The target is a DUF1572 domain-containing protein from Bacteroidota.

Target sequence: MGKANEKVQDLNTIALLTFHVNYYLKGILNVFEGGELEIKDKFSFDMPEIKSEMDWLDLVNDFIHNSERFIDQVEKMDEKDLAQQFVKEEYGSYLRNIEAQIEHSYYHLGQISLIKKLIMQKH

Starting minibinder sequence: TIAELRDFVIDLIESDEPLTPEELEEMMHKIKEMMKRFRGEPFSPKNIEELREDLKLVAYYLFEGIFDNVSEEDREKFERYLAKILQ

Backbone model:
Amino acid sequence: MGKANEKVQDLNTIALLTFHVNYYLKGILNVFEGGELEIKDKFSFDMPEIKSEMDWLDLVNDFIHNSERFIDQVEKMDEKDLAQQFVKEEYGSYLRNIEAQIEHSYYHLGQISLIKKLIMQKH
Amino acid sequence: TIAELRDFVIDLIESDEPLTPEELEEMMHKIKEMMKRFRGEPFSPKNIEELREDLKLVAYYLFEGIFDNVSEEDREKFERYLAKILQ
Repeated sequence: MGKANEKVQDLNTIALLTFHVNYYLKGILNVFEGGELEIKDKFSFDMPEIKSEMDWLDLVNDFIHNSERFIDQVEKMDEKDLAQQFVKEEYGSYLRNIEAQIEHSYYHLGQISLIKKLIMQKH
Repeated sequence: TIAELRDFVIDLIESDEPLTPEELEEMMHKIKEMMKRFRGEPFSPKNIEELREDLKLVAYYLFEGIFDNVSEEDREKFERYLAKILQ
């Protein structure tokens, strides 16, 4: 928890980046499950304050759970499912949005990794 | 391609080499520039199985990165949880 909330330079915290990735993950999952795409970029970093180890563990558990759901849903999809329109034409296919989520996850994984190295090297 | 970003990030994670602040900033910039170049490009899996493999791979490394930031006690709990998931 302490390292996850540690601010290094002007970089986002590891906790904030975890929230950010999970925010978009929940948005795409809601669509997979029949809902609307209800997320907005301006709220993607609007994380409630993490005041305790329990708050941090709740975020991590939520992210793990959503990652499992995402993987499970994609495993059930075939090529026809992946070709379906995601919400509306301008958003492209399910495949494109799944690819974008993976791409987004690798990008922020890189940021998390570098921040972790900075934190570990400060002493 | 996204494969270039993936490979760069995984190599970064698995490297034990310390980085200067300047090197870290350069790597942050490089990751951001790779993302900009690859935005809008299709992910290059040849089939559904390759897509599934990349999902598991990115999830694995994200869990590893996140878990290193929990207490040692809680890390053991999450590692047992992950072992159950990966069975």

Every complex described here was modeled, so both the structures and the binding outcomes are predictions rather than measurements.

The first design combined L12F, L24D, K32Q and K56R, and its predicted affinity was far lower than that of the starting binder, its parent. Binder Leu12 and Leu24 had rested against target Leu114 and Lys117, Lys32 had grazed target Tyr107, and Lys56 had paired with target Glu75. No reliable pose emerged afterward. A carboxylate beside the target's leucines was a plausible liability, but no substitution was isolated.

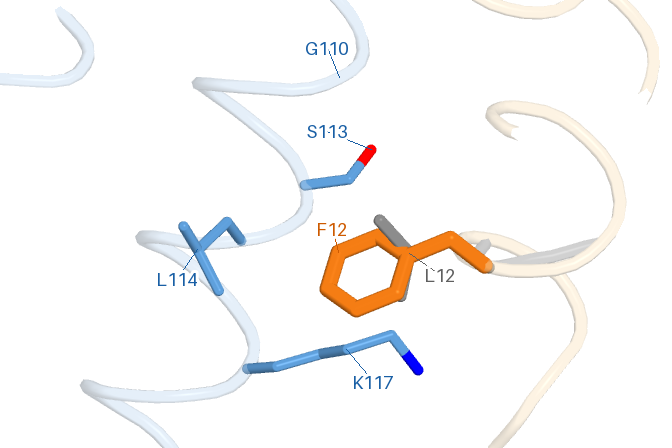
L12F beside target Gly110, Ser113, Leu114 and Lys117, with the old side chain gray, the new one orange and target residues blue. Only one of the repeated predictions is pictured each time, with dashes for its possible hydrogen bonds; the text counts only contacts that most of the models share.

L24V alone was predicted to strengthen binding. In the binder's second helix, valine kept target Leu114 and Leu118 while letting go of Lys117. Nearby, binder Leu19 met Lys117 and Pro21 met Leu118, suggesting that a smaller, still nonpolar side chain let its neighbors settle closer. This design became the parent.

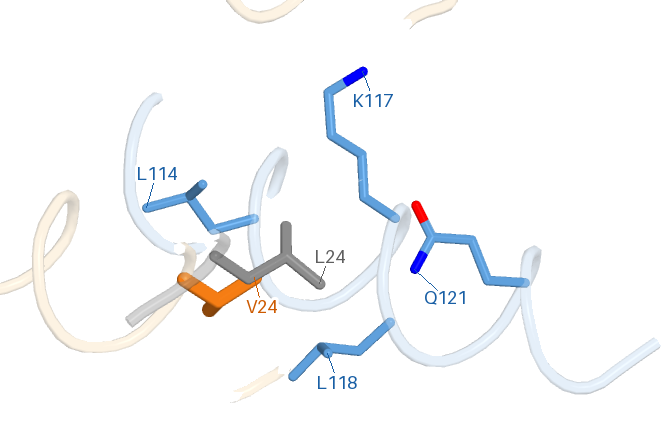
L24V with target Leu114, Lys117, Leu118 and Gln121.

V58F left predicted affinity about the same. Val58, in the binder's third helix, had lain against target Ser105 and Tyr106, whereas the phenyl ring reached Leu109 and Ile112 in a shifted pose. Binder Ile48 and Leu51 lost target Leu82, so the bulk seemed to trade one set of contacts for another. Valine stayed.

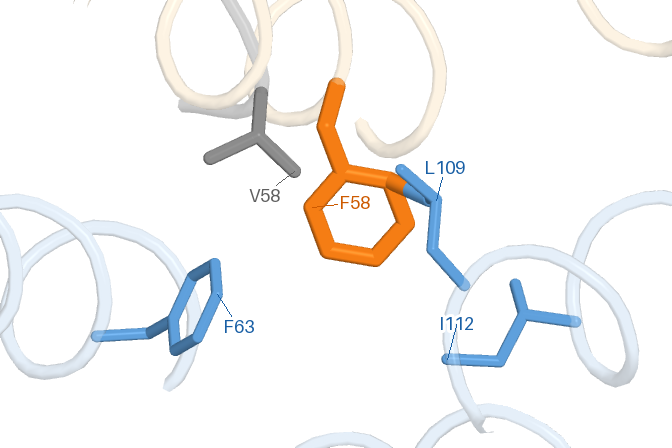
V58F with target Phe63, Leu109 and Ile112, the old binder laid onto the new pose.

The L55M design scored level with the parent and was not kept. Methionine occupied the same hydrophobic patch as leucine, formed by target Phe70, Ile71, Val74 and Ile102, which apparently accepted either aliphatic shape.

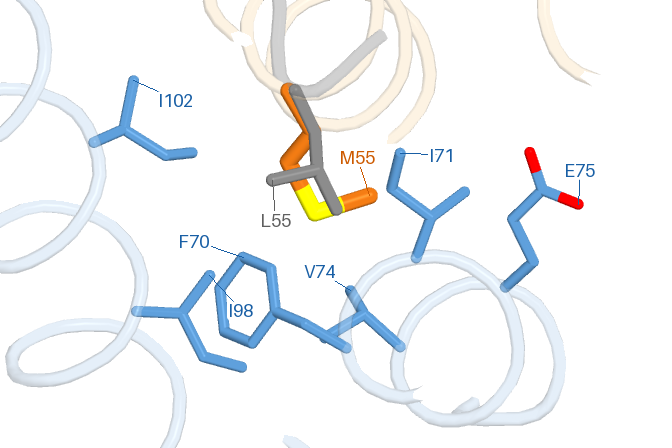
L55M among target Phe70, Ile71, Val74, Glu75, Ile98 and Ile102.

M28T was computed to be unfavorable. From the binder's second helix, Met28 had extended to target Gln111, Leu114 and Ile115, but threonine only brushed Leu114. The short, polar side chain probably left that surface poorly covered.

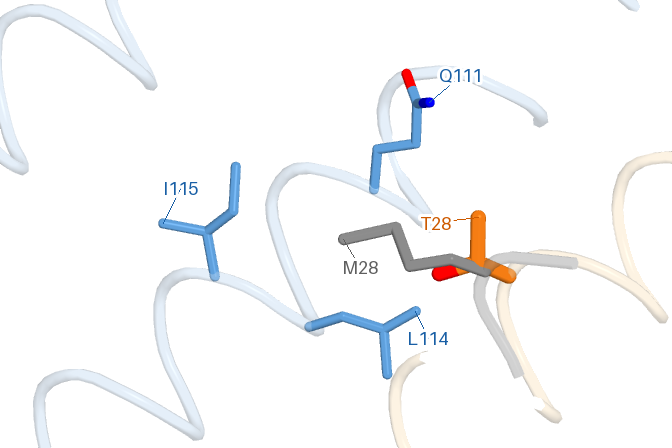
M28T with target Gln111, Leu114 and Ile115.

With R6Y, the design was expected to be a weaker binder. Arg6, in the binder's first helix, had lain against target Tyr106; tyrosine kept that contact and added Glu103. Binder Val9 and Ile10 also reached Tyr106 as Leu5 left it. The contacts did not clearly explain the decline, though losing a positive charge near Glu103 may have mattered.

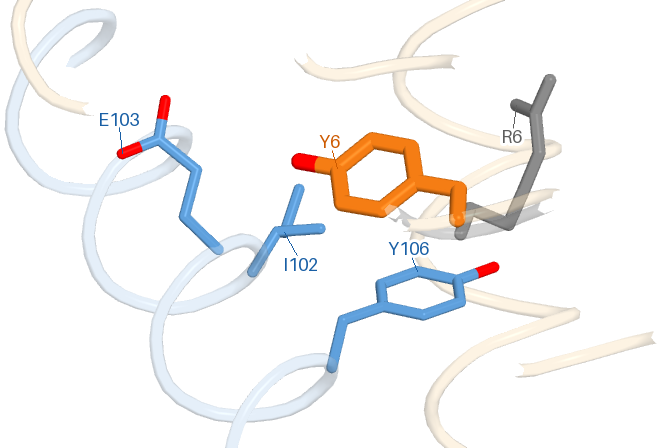
R6Y with target Ile102, Glu103 and Tyr106.

R6P was predicted to weaken binding greatly. Proline made no consistent contact with the target, giving up Tyr106, while binder Ile2 lost target Glu103 and Leu12 lost Lys117. Lacking a backbone NH, proline probably disturbed the first helix as well. Arg6 remained.

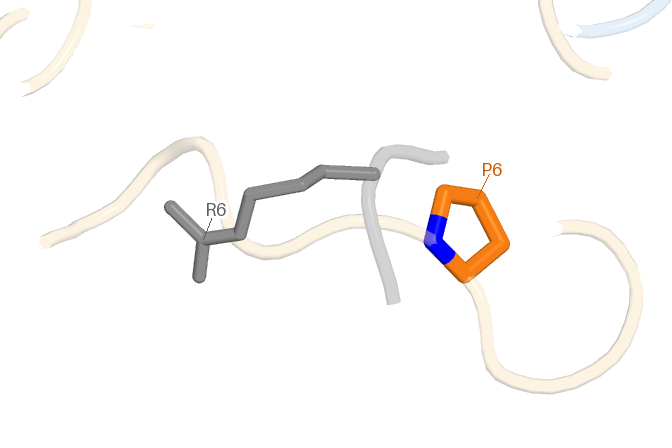
R6P, the old binder laid onto the new pose, with no target residue close enough to be drawn.

Predicted affinity was higher with M35W. Tryptophan, in the binder's second helix, met the same target residues as methionine: Glu103, His104 and Tyr107. Its broad indole may have covered the histidine and tyrosine rings more fully, although the unchanged partners could not establish that. The new parent carried L24V and M35W.

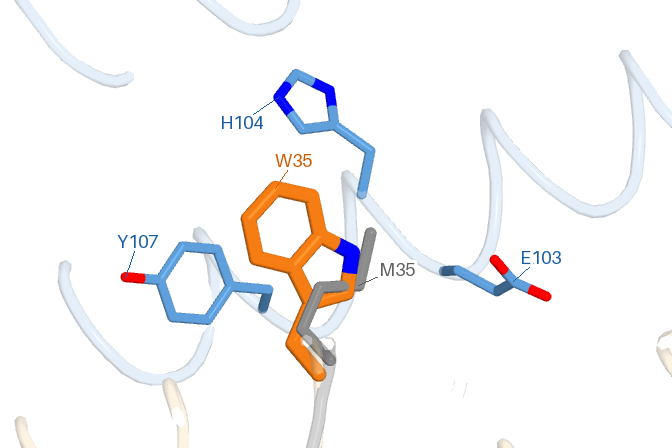
M35W against target Glu103, His104 and Tyr107.

Together, L19I, M28F, R52A and F63W scored below the parent. Binder Ile19, Phe28 and Trp63 retained their predecessors' partners, with Phe28 still against target Leu11, Gln111, Leu114 and Ile115. Ala52, however, could not make the arginine's hydrogen bonds to the backbone of target Glu75 and Met77. That was the clearest loss, though crowding by the larger rings could also have contributed.

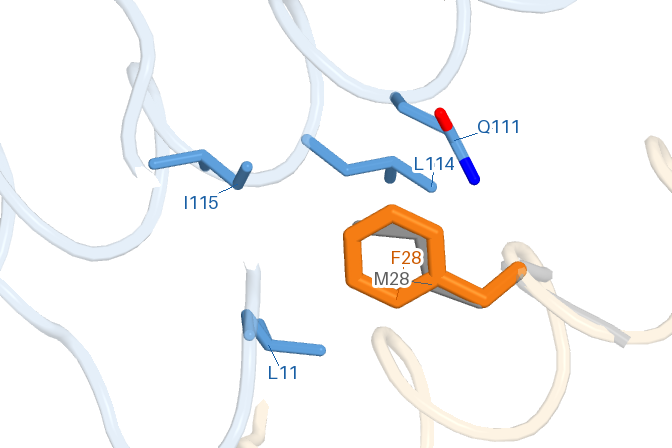
M28F with target Leu11, Gln111, Leu114 and Ile115.

A design carrying L12I, L19A, L62I and I66L was expected to be a much weaker binder. Binder Ile12 kept its contacts, but Ala19 lost a backbone hydrogen bond to target Gln121. In the third helix, position 62 exchanged target Phe63 and Leu109 for Thr18 and Ile112, and position 66 kept Trp56 but exchanged Phe63 for Ala15. The pose shifted, suggesting that side-chain branching mattered here, but the blame could not be apportioned.

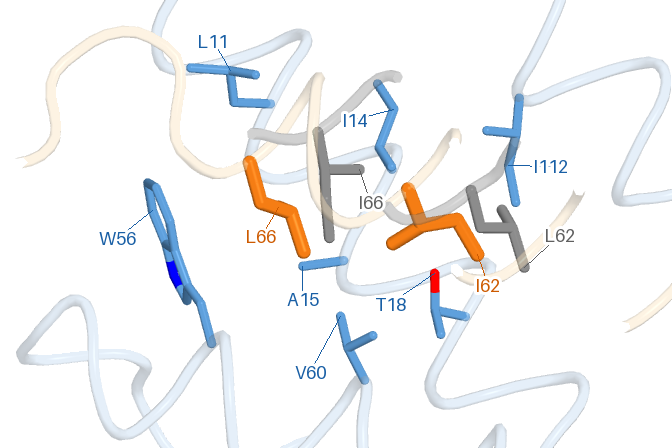
I66L and L62I with target Leu11, Ile14, Ala15, Thr18, Trp56, Val60 and Ile112, the old binder laid onto the new pose.

L5F was computed to be strongly unfavorable. Phenylalanine touched target Tyr106 and Tyr107 just as leucine had, yet binder Val9 lost target Gly110, Leu12 lost Ser113 and Met28 lost Leu11. The rigid ring may have wedged the first helix away from the surface.

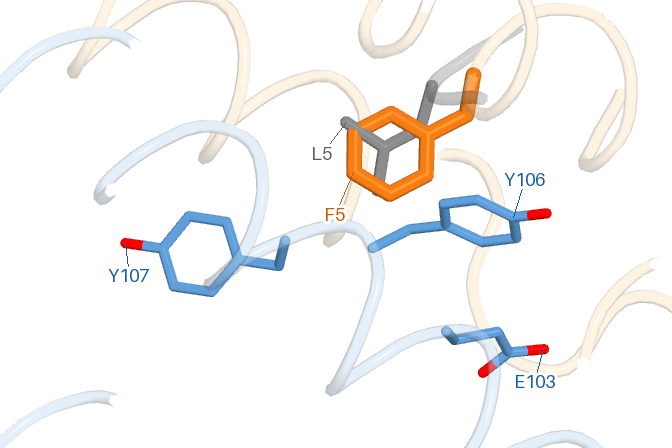
L5F with target Glu103, Tyr106 and Tyr107.

K77R made little difference to predicted affinity and was set aside. Lys77, in the binder's fourth helix, had only skimmed target Asn61, and arginine found no lasting partner, consistent with a peripheral position.

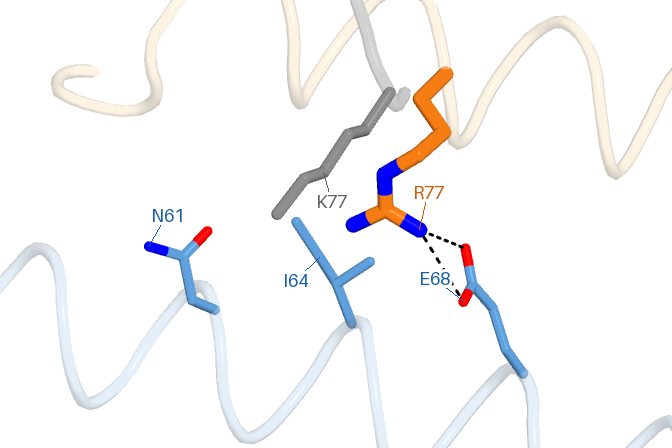
K77R near target Asn61, Ile64 and Glu68.

G65D scored about the same as the parent. Gly65, in the binder's third helix, had offered a backbone hydrogen bond to target Lys116. Aspartate formed a salt bridge with that lysine, hydrogen-bonded to Ser113 and touched Leu109 and Ile112. The cost of stripping water from a carboxylate may have offset these gains, and the parent kept glycine.

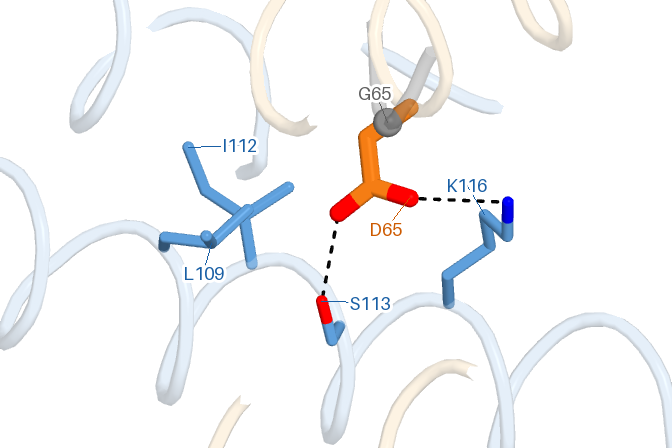
G65D with target Leu109, Ile112, Ser113 and Lys116.

Y81F was computed to be roughly neutral. Tyr81, in the binder's fourth helix, had touched target Glu68, and phenylalanine added Ile64, Ser67 and Ile71. The hydroxyl appeared dispensable, but the wider contact brought no predicted benefit, so tyrosine stayed.

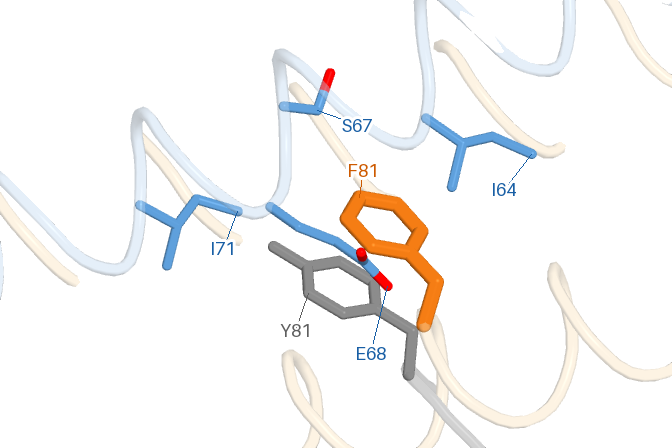
Y81F with target Ile64, Ser67, Glu68 and Ile71.

The combination of I13A, R37K, R52K and G65D was predicted to strengthen binding. Binder Ala13 only grazed target Leu109, where isoleucine had packed, and position 37 had no stable partner before or after. Lys52 preserved the hydrogen bonds to the backbone of target Glu75 and Met77 and added Val74, while Asp65 again engaged Ser113 and Lys116. Binder Val9 and Ile10 gained target Tyr106, perhaps because the smaller residue 13 let the first helix resettle. Since G65D alone had been neutral, the gain presumably needed at least one of the others. All four passed into the parent.

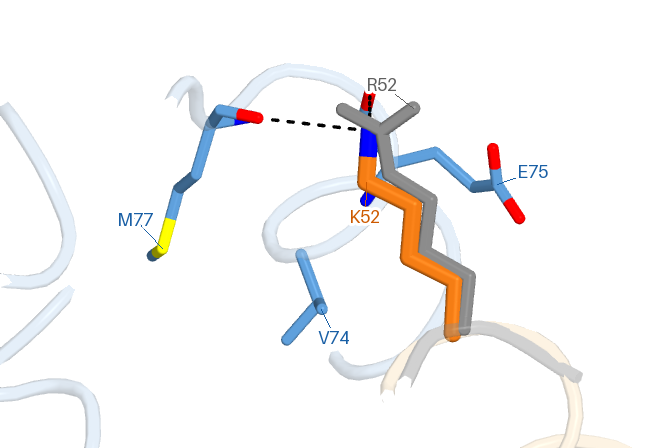
R52K with target Val74, Glu75 and Met77.

Predicted affinity was lower with L12A, M27L, K32R and L57A. Binder Ala12 gave up target Leu114, though its backbone hydrogen-bonded to Lys117. Leu27 maintained the methionine's contact with Leu114, Arg32 sat more loosely on target Tyr107 than lysine had, and binder position 57 remained marginal to target Tyr106. Thinner coverage of Leu114 and Tyr107 was a possible cause, but the substitutions were not separated.

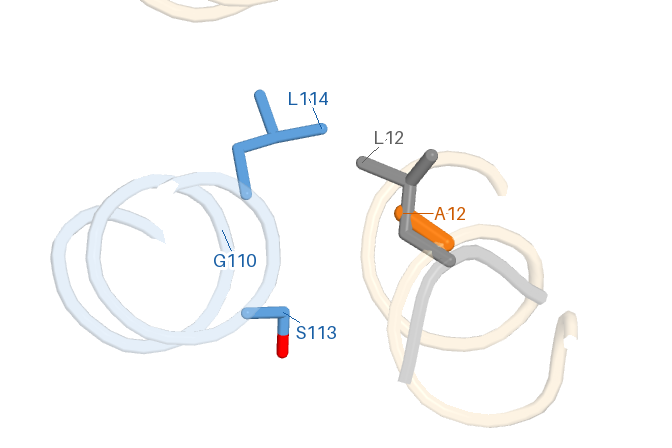
L12A with target Gly110, Ser113 and Leu114.

D54Y scored below the parent. Asp54, in the binder's third helix, had touched target Ile102 and hydrogen-bonded to Tyr106. Tyrosine lay against Tyr106 and bonded to it through backbone, but lost Ile102, while binder Lys52 lost its hydrogen bond to target Met77. The compact carboxylate seemed the better partner for the target's phenol.

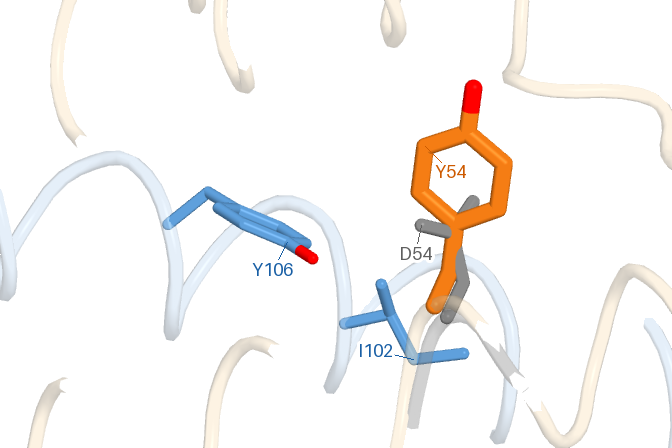
D54Y with target Ile102 and Tyr106.

The best design overall carried I13A, L24V, M35W, R37K, R52K and G65D. Its modeled interface was confident, and its predicted affinity was far higher than the starting binder's.

Final sequence: TIAELRDFVIDLAESDEPLTPEEVEEMMHKIKEMWKKFRGEPFSPKNIEELKEDLKLVAYYLFEDIFDNVSEEDREKFERYLAKILQ

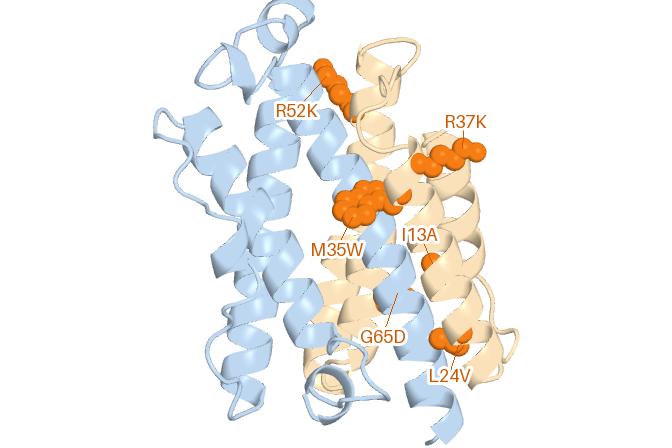
The whole final complex, with the target pale blue, the binder pale orange and side chains that differ from the start as orange spheres.

For this target, the predictions favored closely fitted nonpolar side chains along the binder's helices. The second helix did best with a compact valine at 24 against target Leu114 and Leu118, a long hydrophobic residue at 28 reaching Ile115, and tryptophan at 35 against His104 and Tyr107. The first helix favored leucine at 5 and arginine at 6 near target Tyr106. The third supplied a hydrophobic strip through binder Leu51, Leu55, Val58, Leu62, Phe63 and Ile66, tolerating methionine at 55 and phenylalanine at 58.

The favored polar contacts joined binder Asp54 to target Tyr106, Lys52 to the backbone of target Glu75 and Met77, Lys56 to Glu75, and Asp65 and Asp68 to target Lys116, although Asp65 alone brought no gain. The predictions argued against phenylalanine at binder position 5, tyrosine or proline at 6, threonine at 28 and tyrosine at 54. Aspartate at 24, alanine at 52, the replacements of Leu12 and the altered branching at 62 and 66 were suspect, but appeared only in combinations. Extra contacts alone were a poor guide, and larger rings often added nothing to predicted affinity or lowered it.